# Side-chain changes in a minibinder against UPF0102 protein DDW89_05570

The target is UPF0102 protein DDW89_05570 from Gammaproteobacteria.

Target sequence: MSGSGAQAEDIALEHLLGRGLQLITRNYRCRGGEIDLIMSDKQILVFIEVRHRTRTDFGTPEATVSHSKRRRLVLAARTYLYTHLMYAARPMRFDVLAIQGPLLERRIRWVQNAFASDE

Starting binder sequence: MLREDLEELAEDDSPDSLERLREILARHADDPRIRRALERVADVDEDDEELVDAIILMVHAYVKHGPPSAREIFRGSRIANRFFDALAAQ

The two are predicted to dock like this:
């Protein structure tokens, strides 16, 4: 049985599937990084960071991803493209799916294009 | 053997990966482009783990998949584009 993080990822996946995205893979791990969900939105390759905080605090920007975490996510995404060249020319974007509160009373925020791959 | 050496490096998540990259490049430095790559990684701070990981991927993508594919993988990165431009210069 999965822990709380795995439940949050399942909730995120179900939400995004309901919005019409298709799953490519989940829990991708590589040198130096990890991506929670890799999905497609039509032709766009979407790399998704799932964040879950059980405390209900609406004053904190839940979609904010630190500079160091952004760089790790971008590197992991490029590693994925390196090993899956059929996707290398597709448009790509980085989304954050934020889940706040207890999982039974959760609120979901889907932030598309949460950050860019450029430096 | 450059390709095989780089594939071996990519599979080994060791803490001395940058030194190993430099050793691999040095063994193949009779190729001017590889020598230029070695020069560009010579002073990289091994404690900058994100840069080290990015550099290893840049070199690997260029060698394994060729320049057009490497540039697609690293689109949007000014550092990577300058690196690939330097390797293409004659």

All structures and outcomes described here are computed predictions, and none has been checked by experiment.

## Trial 1: E50M

The starting sequence serves as the working design. E50M replaces a glutamate in binder helix 4 that hydrogen-bonds to target S68, forms a salt bridge with R71 and lies against R71 and R72. The variant is expected to be a weaker binder and is set aside. It has no reliably modelled position on the target. Methionine keeps a long side chain but lacks the carboxylate, which probably matters beside these arginines.

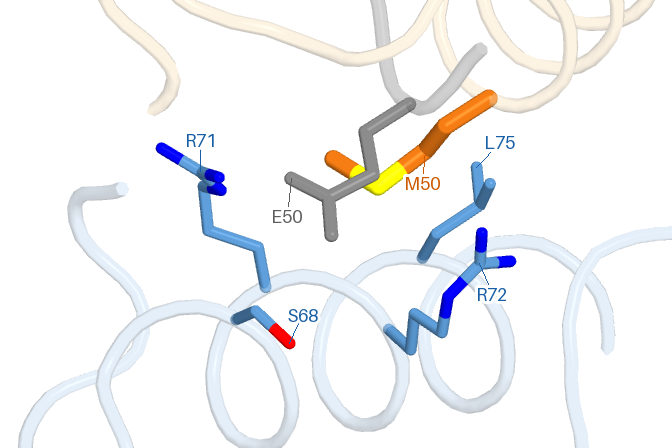
E50M near target S68, R71, R72 and L75, with the old side chain in gray, the new one in orange and target residues in blue. The close-ups each come from a single predicted structure, whose polar contacts are dashed; the text follows the consensus of the predictions, so the two can differ.

## Trial 2: L51D

L51D puts an acid in place of a helix 4 leucine that has no consistent contact with the target. This change is predicted to destabilize the complex greatly and is dropped. How the variant would dock is uncertain, and no direct contact accounts for the loss. Aspartate is a poor helix former and may disturb the binder's own structure.

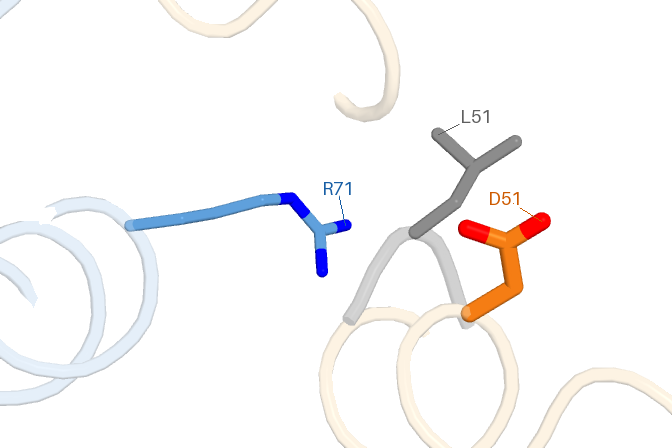
L51D with target R71.

## Trial 3: E50D and F74Y

E50D shortens the binder acid that reaches target S68 and R71, while F74Y adds a hydroxyl to a helix 5 ring resting against target R78. A much weaker binder is expected, so neither change is kept. No dependable arrangement of the complex emerges. Aspartate may fall short of its partners, or the hydroxyl may fit poorly, but the trial cannot separate these effects.

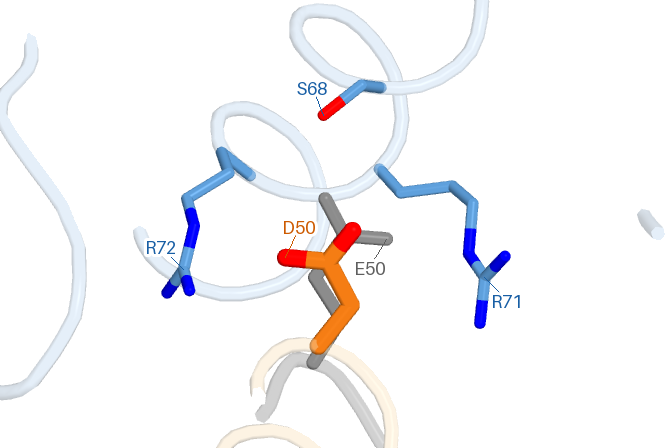
E50D, laid onto the earlier design's pose, with target S68, R71 and R72.

## Trial 4: D53Q and A61L

Both changes fall in binder helix 4. D53Q neutralizes an aspartate that forms salt bridges with target R31 and R72, and A61L enlarges an alanine lying against target Y82. Together they are predicted to destabilize the complex severely, and both are discarded. The variant cannot be placed with confidence. Lost charge pairing and crowding at Y82 are each plausible causes.

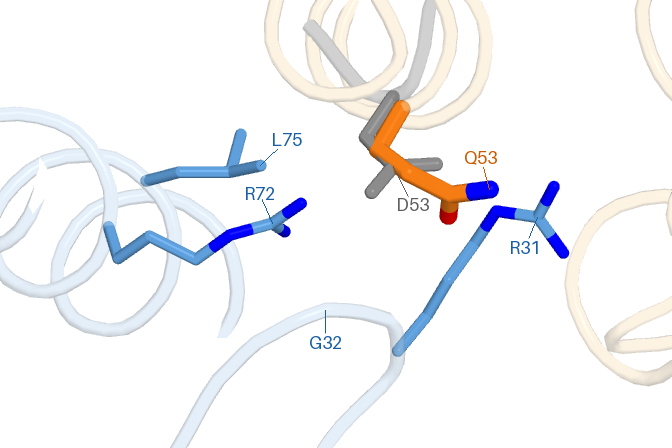
D53Q, superimposed on the earlier design's pose, with target R31, G32, R72 and L75.

## Trial 5: G76K

G76K gives a long, positive side chain to a binder loop glycine that only grazes target R78, D118 and E119. The result is expected to be a far weaker binder, and the glycine stays. No clear binding mode remains to show whether lysine reaches the target's acids. It may be repelled by R78, or the loop may need a backbone shape that glycine adopts more easily.

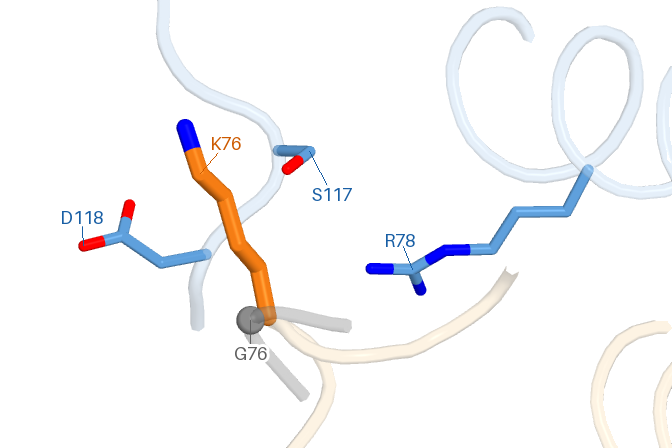
G76K, laid onto the earlier design's pose, with target R78, S117 and D118.

## Trial 6: S69I

In binder helix 5, S69I exchanges a small polar residue with no persistent target contact for a branched hydrophobic one. The prediction is a large destabilization of the complex, so the change is not retained. The variant's placement is unresolved, and the contacts offer no explanation. Isoleucine may simply be too bulky for the space available.

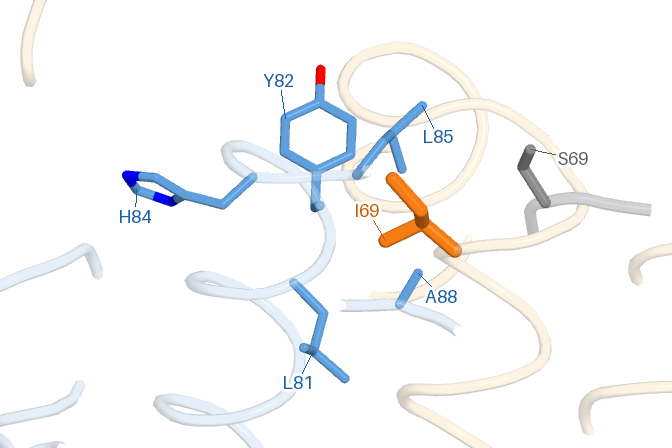
S69I, superimposed on the earlier design's pose, with target L81, Y82, H84, L85 and A88.

## Trial 7: A61K

A61K, made alone, replaces the helix 4 alanine that sits against target Y82. The lysine variant is expected to be a much weaker binder and is abandoned. Its position on the target is poorly defined. As with the leucine in trial 4, a larger side chain may crowd the tyrosine, and lysine would also bring a charge to a largely hydrophobic patch.

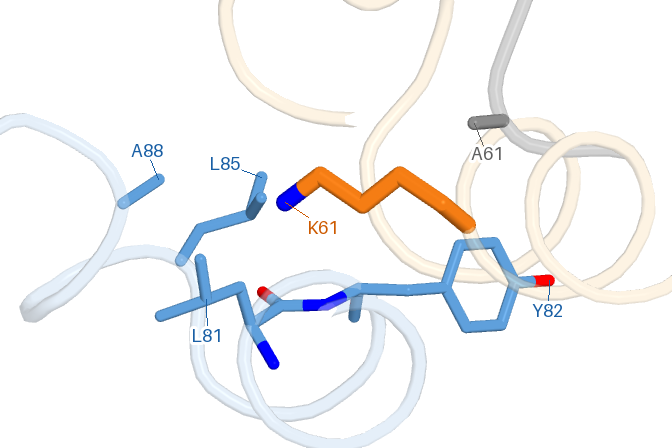
A61K, laid onto the earlier design's pose, with target L81, Y82, L85 and A88.

## Trial 8: S17A

S17A removes the hydroxyl through which this serine in binder helix 2 hydrogen-bonds to target R31. The change is predicted to destabilize the complex sharply, and the working design remains as it was. No trustworthy model of the bound variant results. The missing hydrogen bond may contribute in this setting, though the new methyl-only side chain could also alter how the helix sits.

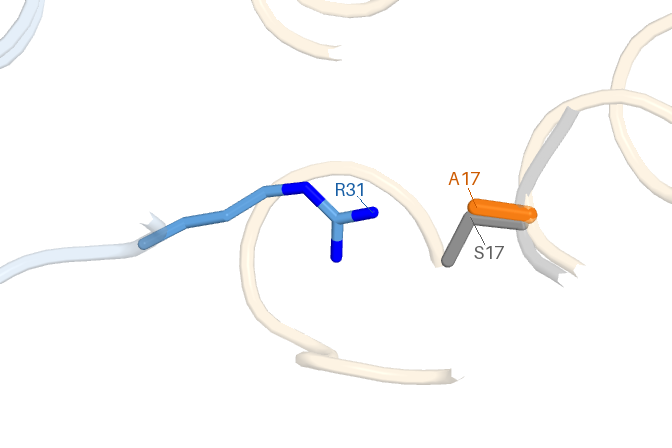
S17A, superimposed on the earlier design's pose, with target R31.

## Trial 9: A54Y

A54Y places a large aromatic residue in binder helix 4, where alanine makes only marginal contact with target L75. This variant is expected to be a stronger binder and becomes the working design. Y54 lies against target R78 and hydrogen-bonds to it, while binder D48 gains a salt bridge with target R71. Tyrosine probably fills unused space, offering the arginine both a flat ring and a polar hydroxyl.

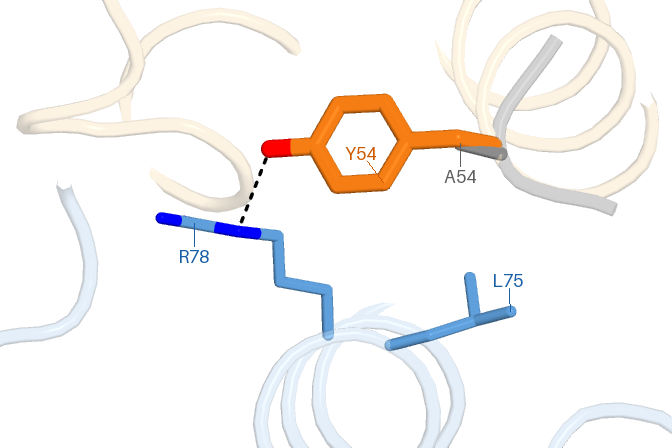
A54Y with target L75 and R78.

## Trial 10: A61Y and R75I

A61Y introduces a ring at the binder alanine next to target Y82. R75I replaces a binder loop arginine that hydrogen-bonds through its backbone to target R78 and also bonds to the backbone of target A88 and R90. The pair is predicted to destabilize the complex substantially and is not carried forward. The bound arrangement becomes uncertain. Bulk at position 61 is again a suspect, but isoleucine also lacks arginine's hydrogen-bonding side chain, so either change could be responsible.

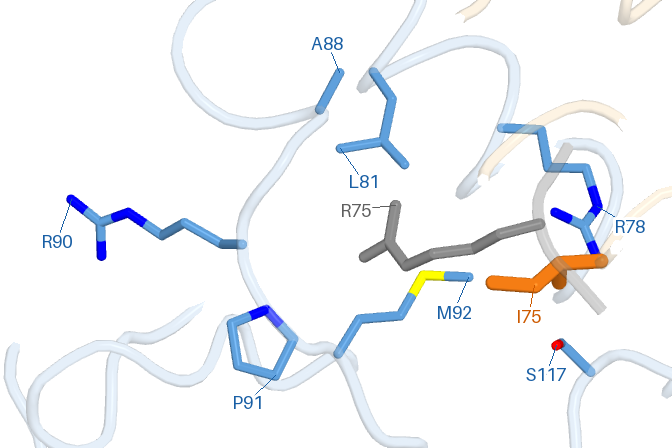
R75I, laid onto the earlier design's pose, with target R78, L81, A88, R90, P91, M92 and S117.

## Trial 11: H65Y

At the end of binder helix 4, H65Y replaces a histidine that hydrogen-bonds to the backbone of target Y82 and nestles against Y82 and L85. The expectation is a far weaker binder, so histidine is retained. The variant finds no convincing position on the target. Tyrosine is also aromatic, but it is longer and has no ring nitrogen, and it probably cannot reproduce the hydrogen bond in the same space.

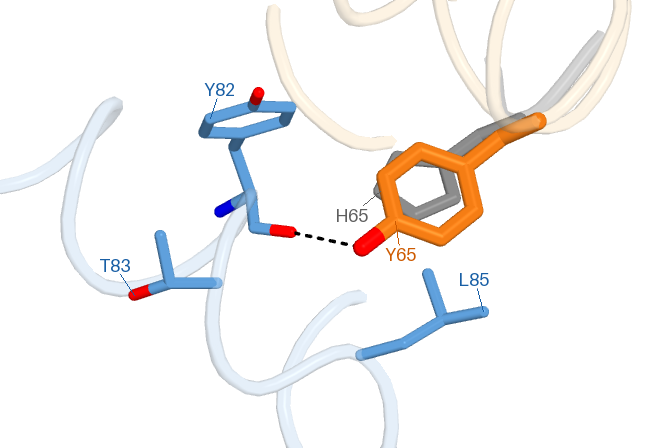
H65Y with target Y82, T83 and L85.

## Trial 12: H60A

H60A trims a helix 4 histidine that both hydrogen-bonds to target Y82 and rests against it. The change is predicted to stabilize the complex greatly and joins A54Y in the working design.

A60 still touches Y82, and the backbone of binder L9 gains a hydrogen bond to target R31. Binder Y54 loses its contacts with target R78, and the salt bridge from binder D48 to target R71 disappears. The smaller residue may let the binder settle into a better overall fit, which would outweigh the individual interactions given up.

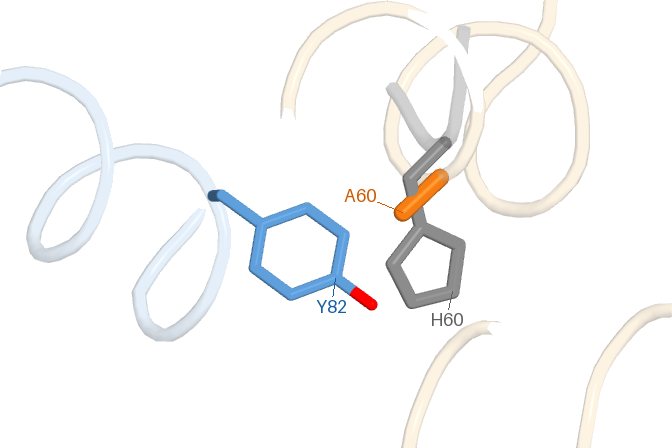
H60A with target Y82.

## Trial 13: E11M and S17G

E11M replaces a glutamate in binder helix 1 that has no regular target contact, and S17G removes the side chain that hydrogen-bonds to target R31. The double variant is expected to be a stronger binder, and both changes enter the working design.

M11 lies against target C30, a suitable partner for a flexible hydrophobic side chain, while G17 only brushes R31. Binder E7 now touches target Y82 and hydrogen-bonds to it, and binder A10 forms a backbone-to-backbone hydrogen bond with R31. Closer engagement of helix 1 may explain the gain, although neither change can be credited alone. The serine's hydrogen bond is evidently dispensable here, so its loss may not fully explain trial 8.

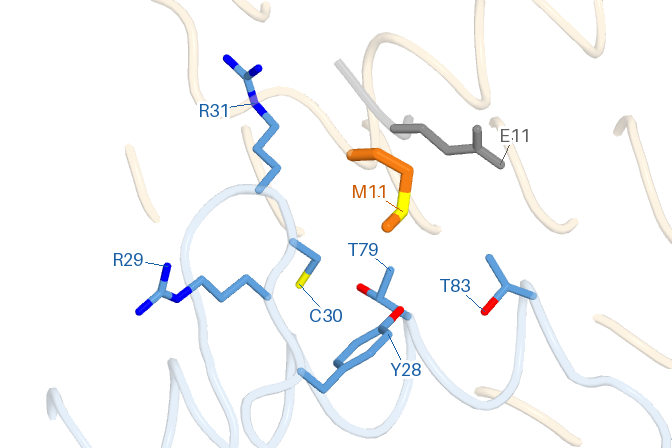
E11M with target Y28, R29, C30, R31, T79 and T83.

## Trial 14: I56Y

I56Y substitutes an aromatic ring for the helix 4 isoleucine that lies against target R31. A large destabilization of the complex is predicted, and the change is rejected.

Y56 makes no lasting target contact. Binder E7 loses its hold on target Y82, and binder L9 loses its backbone bond to R31. New contacts from binder E50 to target R72 and from binder A61 to Y82 do not compensate. The ring probably fits poorly beside R31 and shifts helix 1 away from the target.

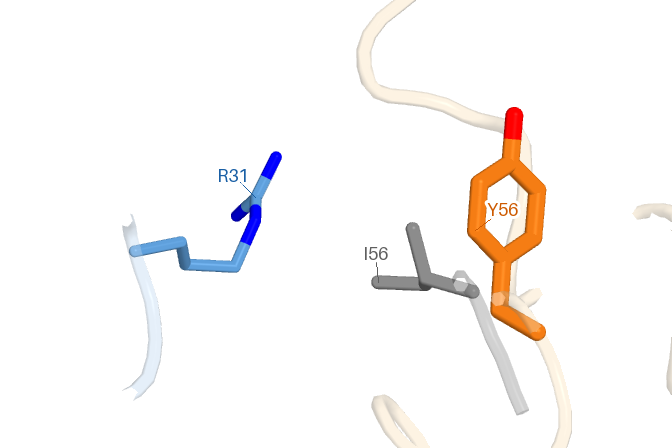
I56Y with target R31.

## Trial 15: A60K

A60K puts a long, charged side chain at the binder alanine touching target Y82. The variant is expected to be a weaker binder than the working design, which keeps its alanine.

K60 still contacts Y82, binder D48 regains its salt bridge with target R71, and binder E50 rests against target R72. However, the contacts of binder E7 with Y82 and of binder L9 with target R31 are lost. Together with the histidine comparison, this suggests that a small residue at position 60 leaves room for helix 1 to approach.

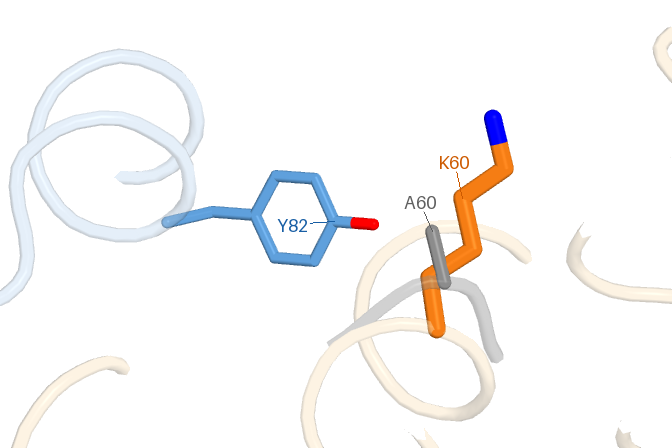
A60K with target Y82.

## Trial 16: A60R and F74E

A60R enlarges the same binder alanine beside target Y82, and F74E replaces the helix 5 phenylalanine against target R78 with an acid. The combination is predicted to destabilize the complex heavily, and neither change is adopted. No reliable bound structure is obtained. Arginine may crowd position 60, and any charge pairing by glutamate may be a poor substitute for the ring's broad surface. Their separate contributions are unknown.

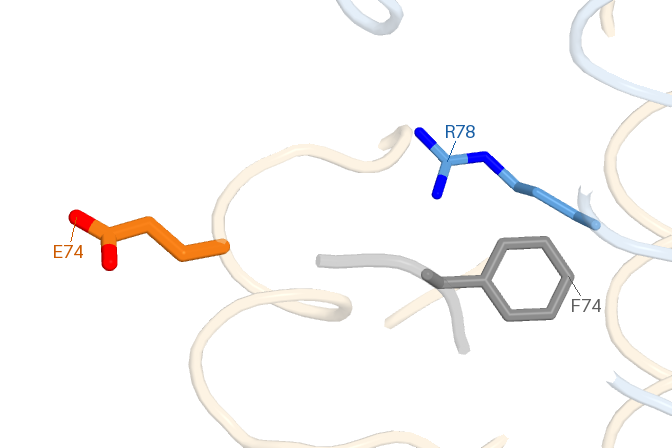
F74E, laid onto the earlier design's pose, with target R78.

## The final design and what the target favors

The best design comes from trial 13 and carries E11M, S17G, A54Y and H60A. It is expected to be a much stronger binder than the starting design, and its interface is modelled with confidence, including a restored hydrogen bond from binder Y54 to target R78.

Final binder sequence: MLREDLEELAMDDSPDGLERLREILARHADDPRIRRALERVADVDEDDEELVDYIILMVAAYVKHGPPSAREIFRGSRIANRFFDALAAQ

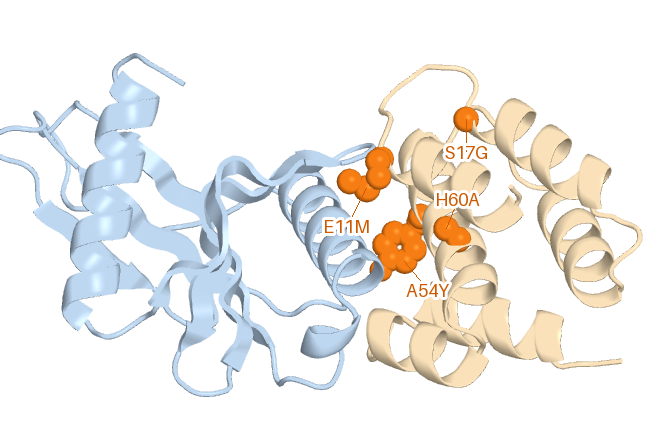
The whole final complex, with the target in pale blue, the binder in pale orange and side chains that differ from the start as orange spheres.

The predictions favor a binder that engages target R31, R78 and Y82 together. R31 takes hydrogen bonds from the backbone of binder L9, A10, D12 and S14, a salt bridge from D53 and aliphatic contact from I56. The pairing of M11, against target C30, with G17 suits this region. Nearby, glutamate is preferred at binder position 50, facing target S68 and R71.

Target R78 is best served by the aromatic binder residues Y54 and F74 and by the backbone of I73 and R75. Binder L57 and I73 cover the adjoining hydrophobic surface. Around target Y82, the predictions favor alanine at binder positions 60 and 61, histidine at 65 and room for E7 to approach.

They disfavor long side chains at binder positions 60 and 61, tyrosine at 56 or 65, and removal of the acid at 50. L51D, S69I and G76K are also best avoided, even though the original residues make little contact with the target. Position 17 calls for care, since alanine fares poorly in the starting design and glycine is supported only alongside M11.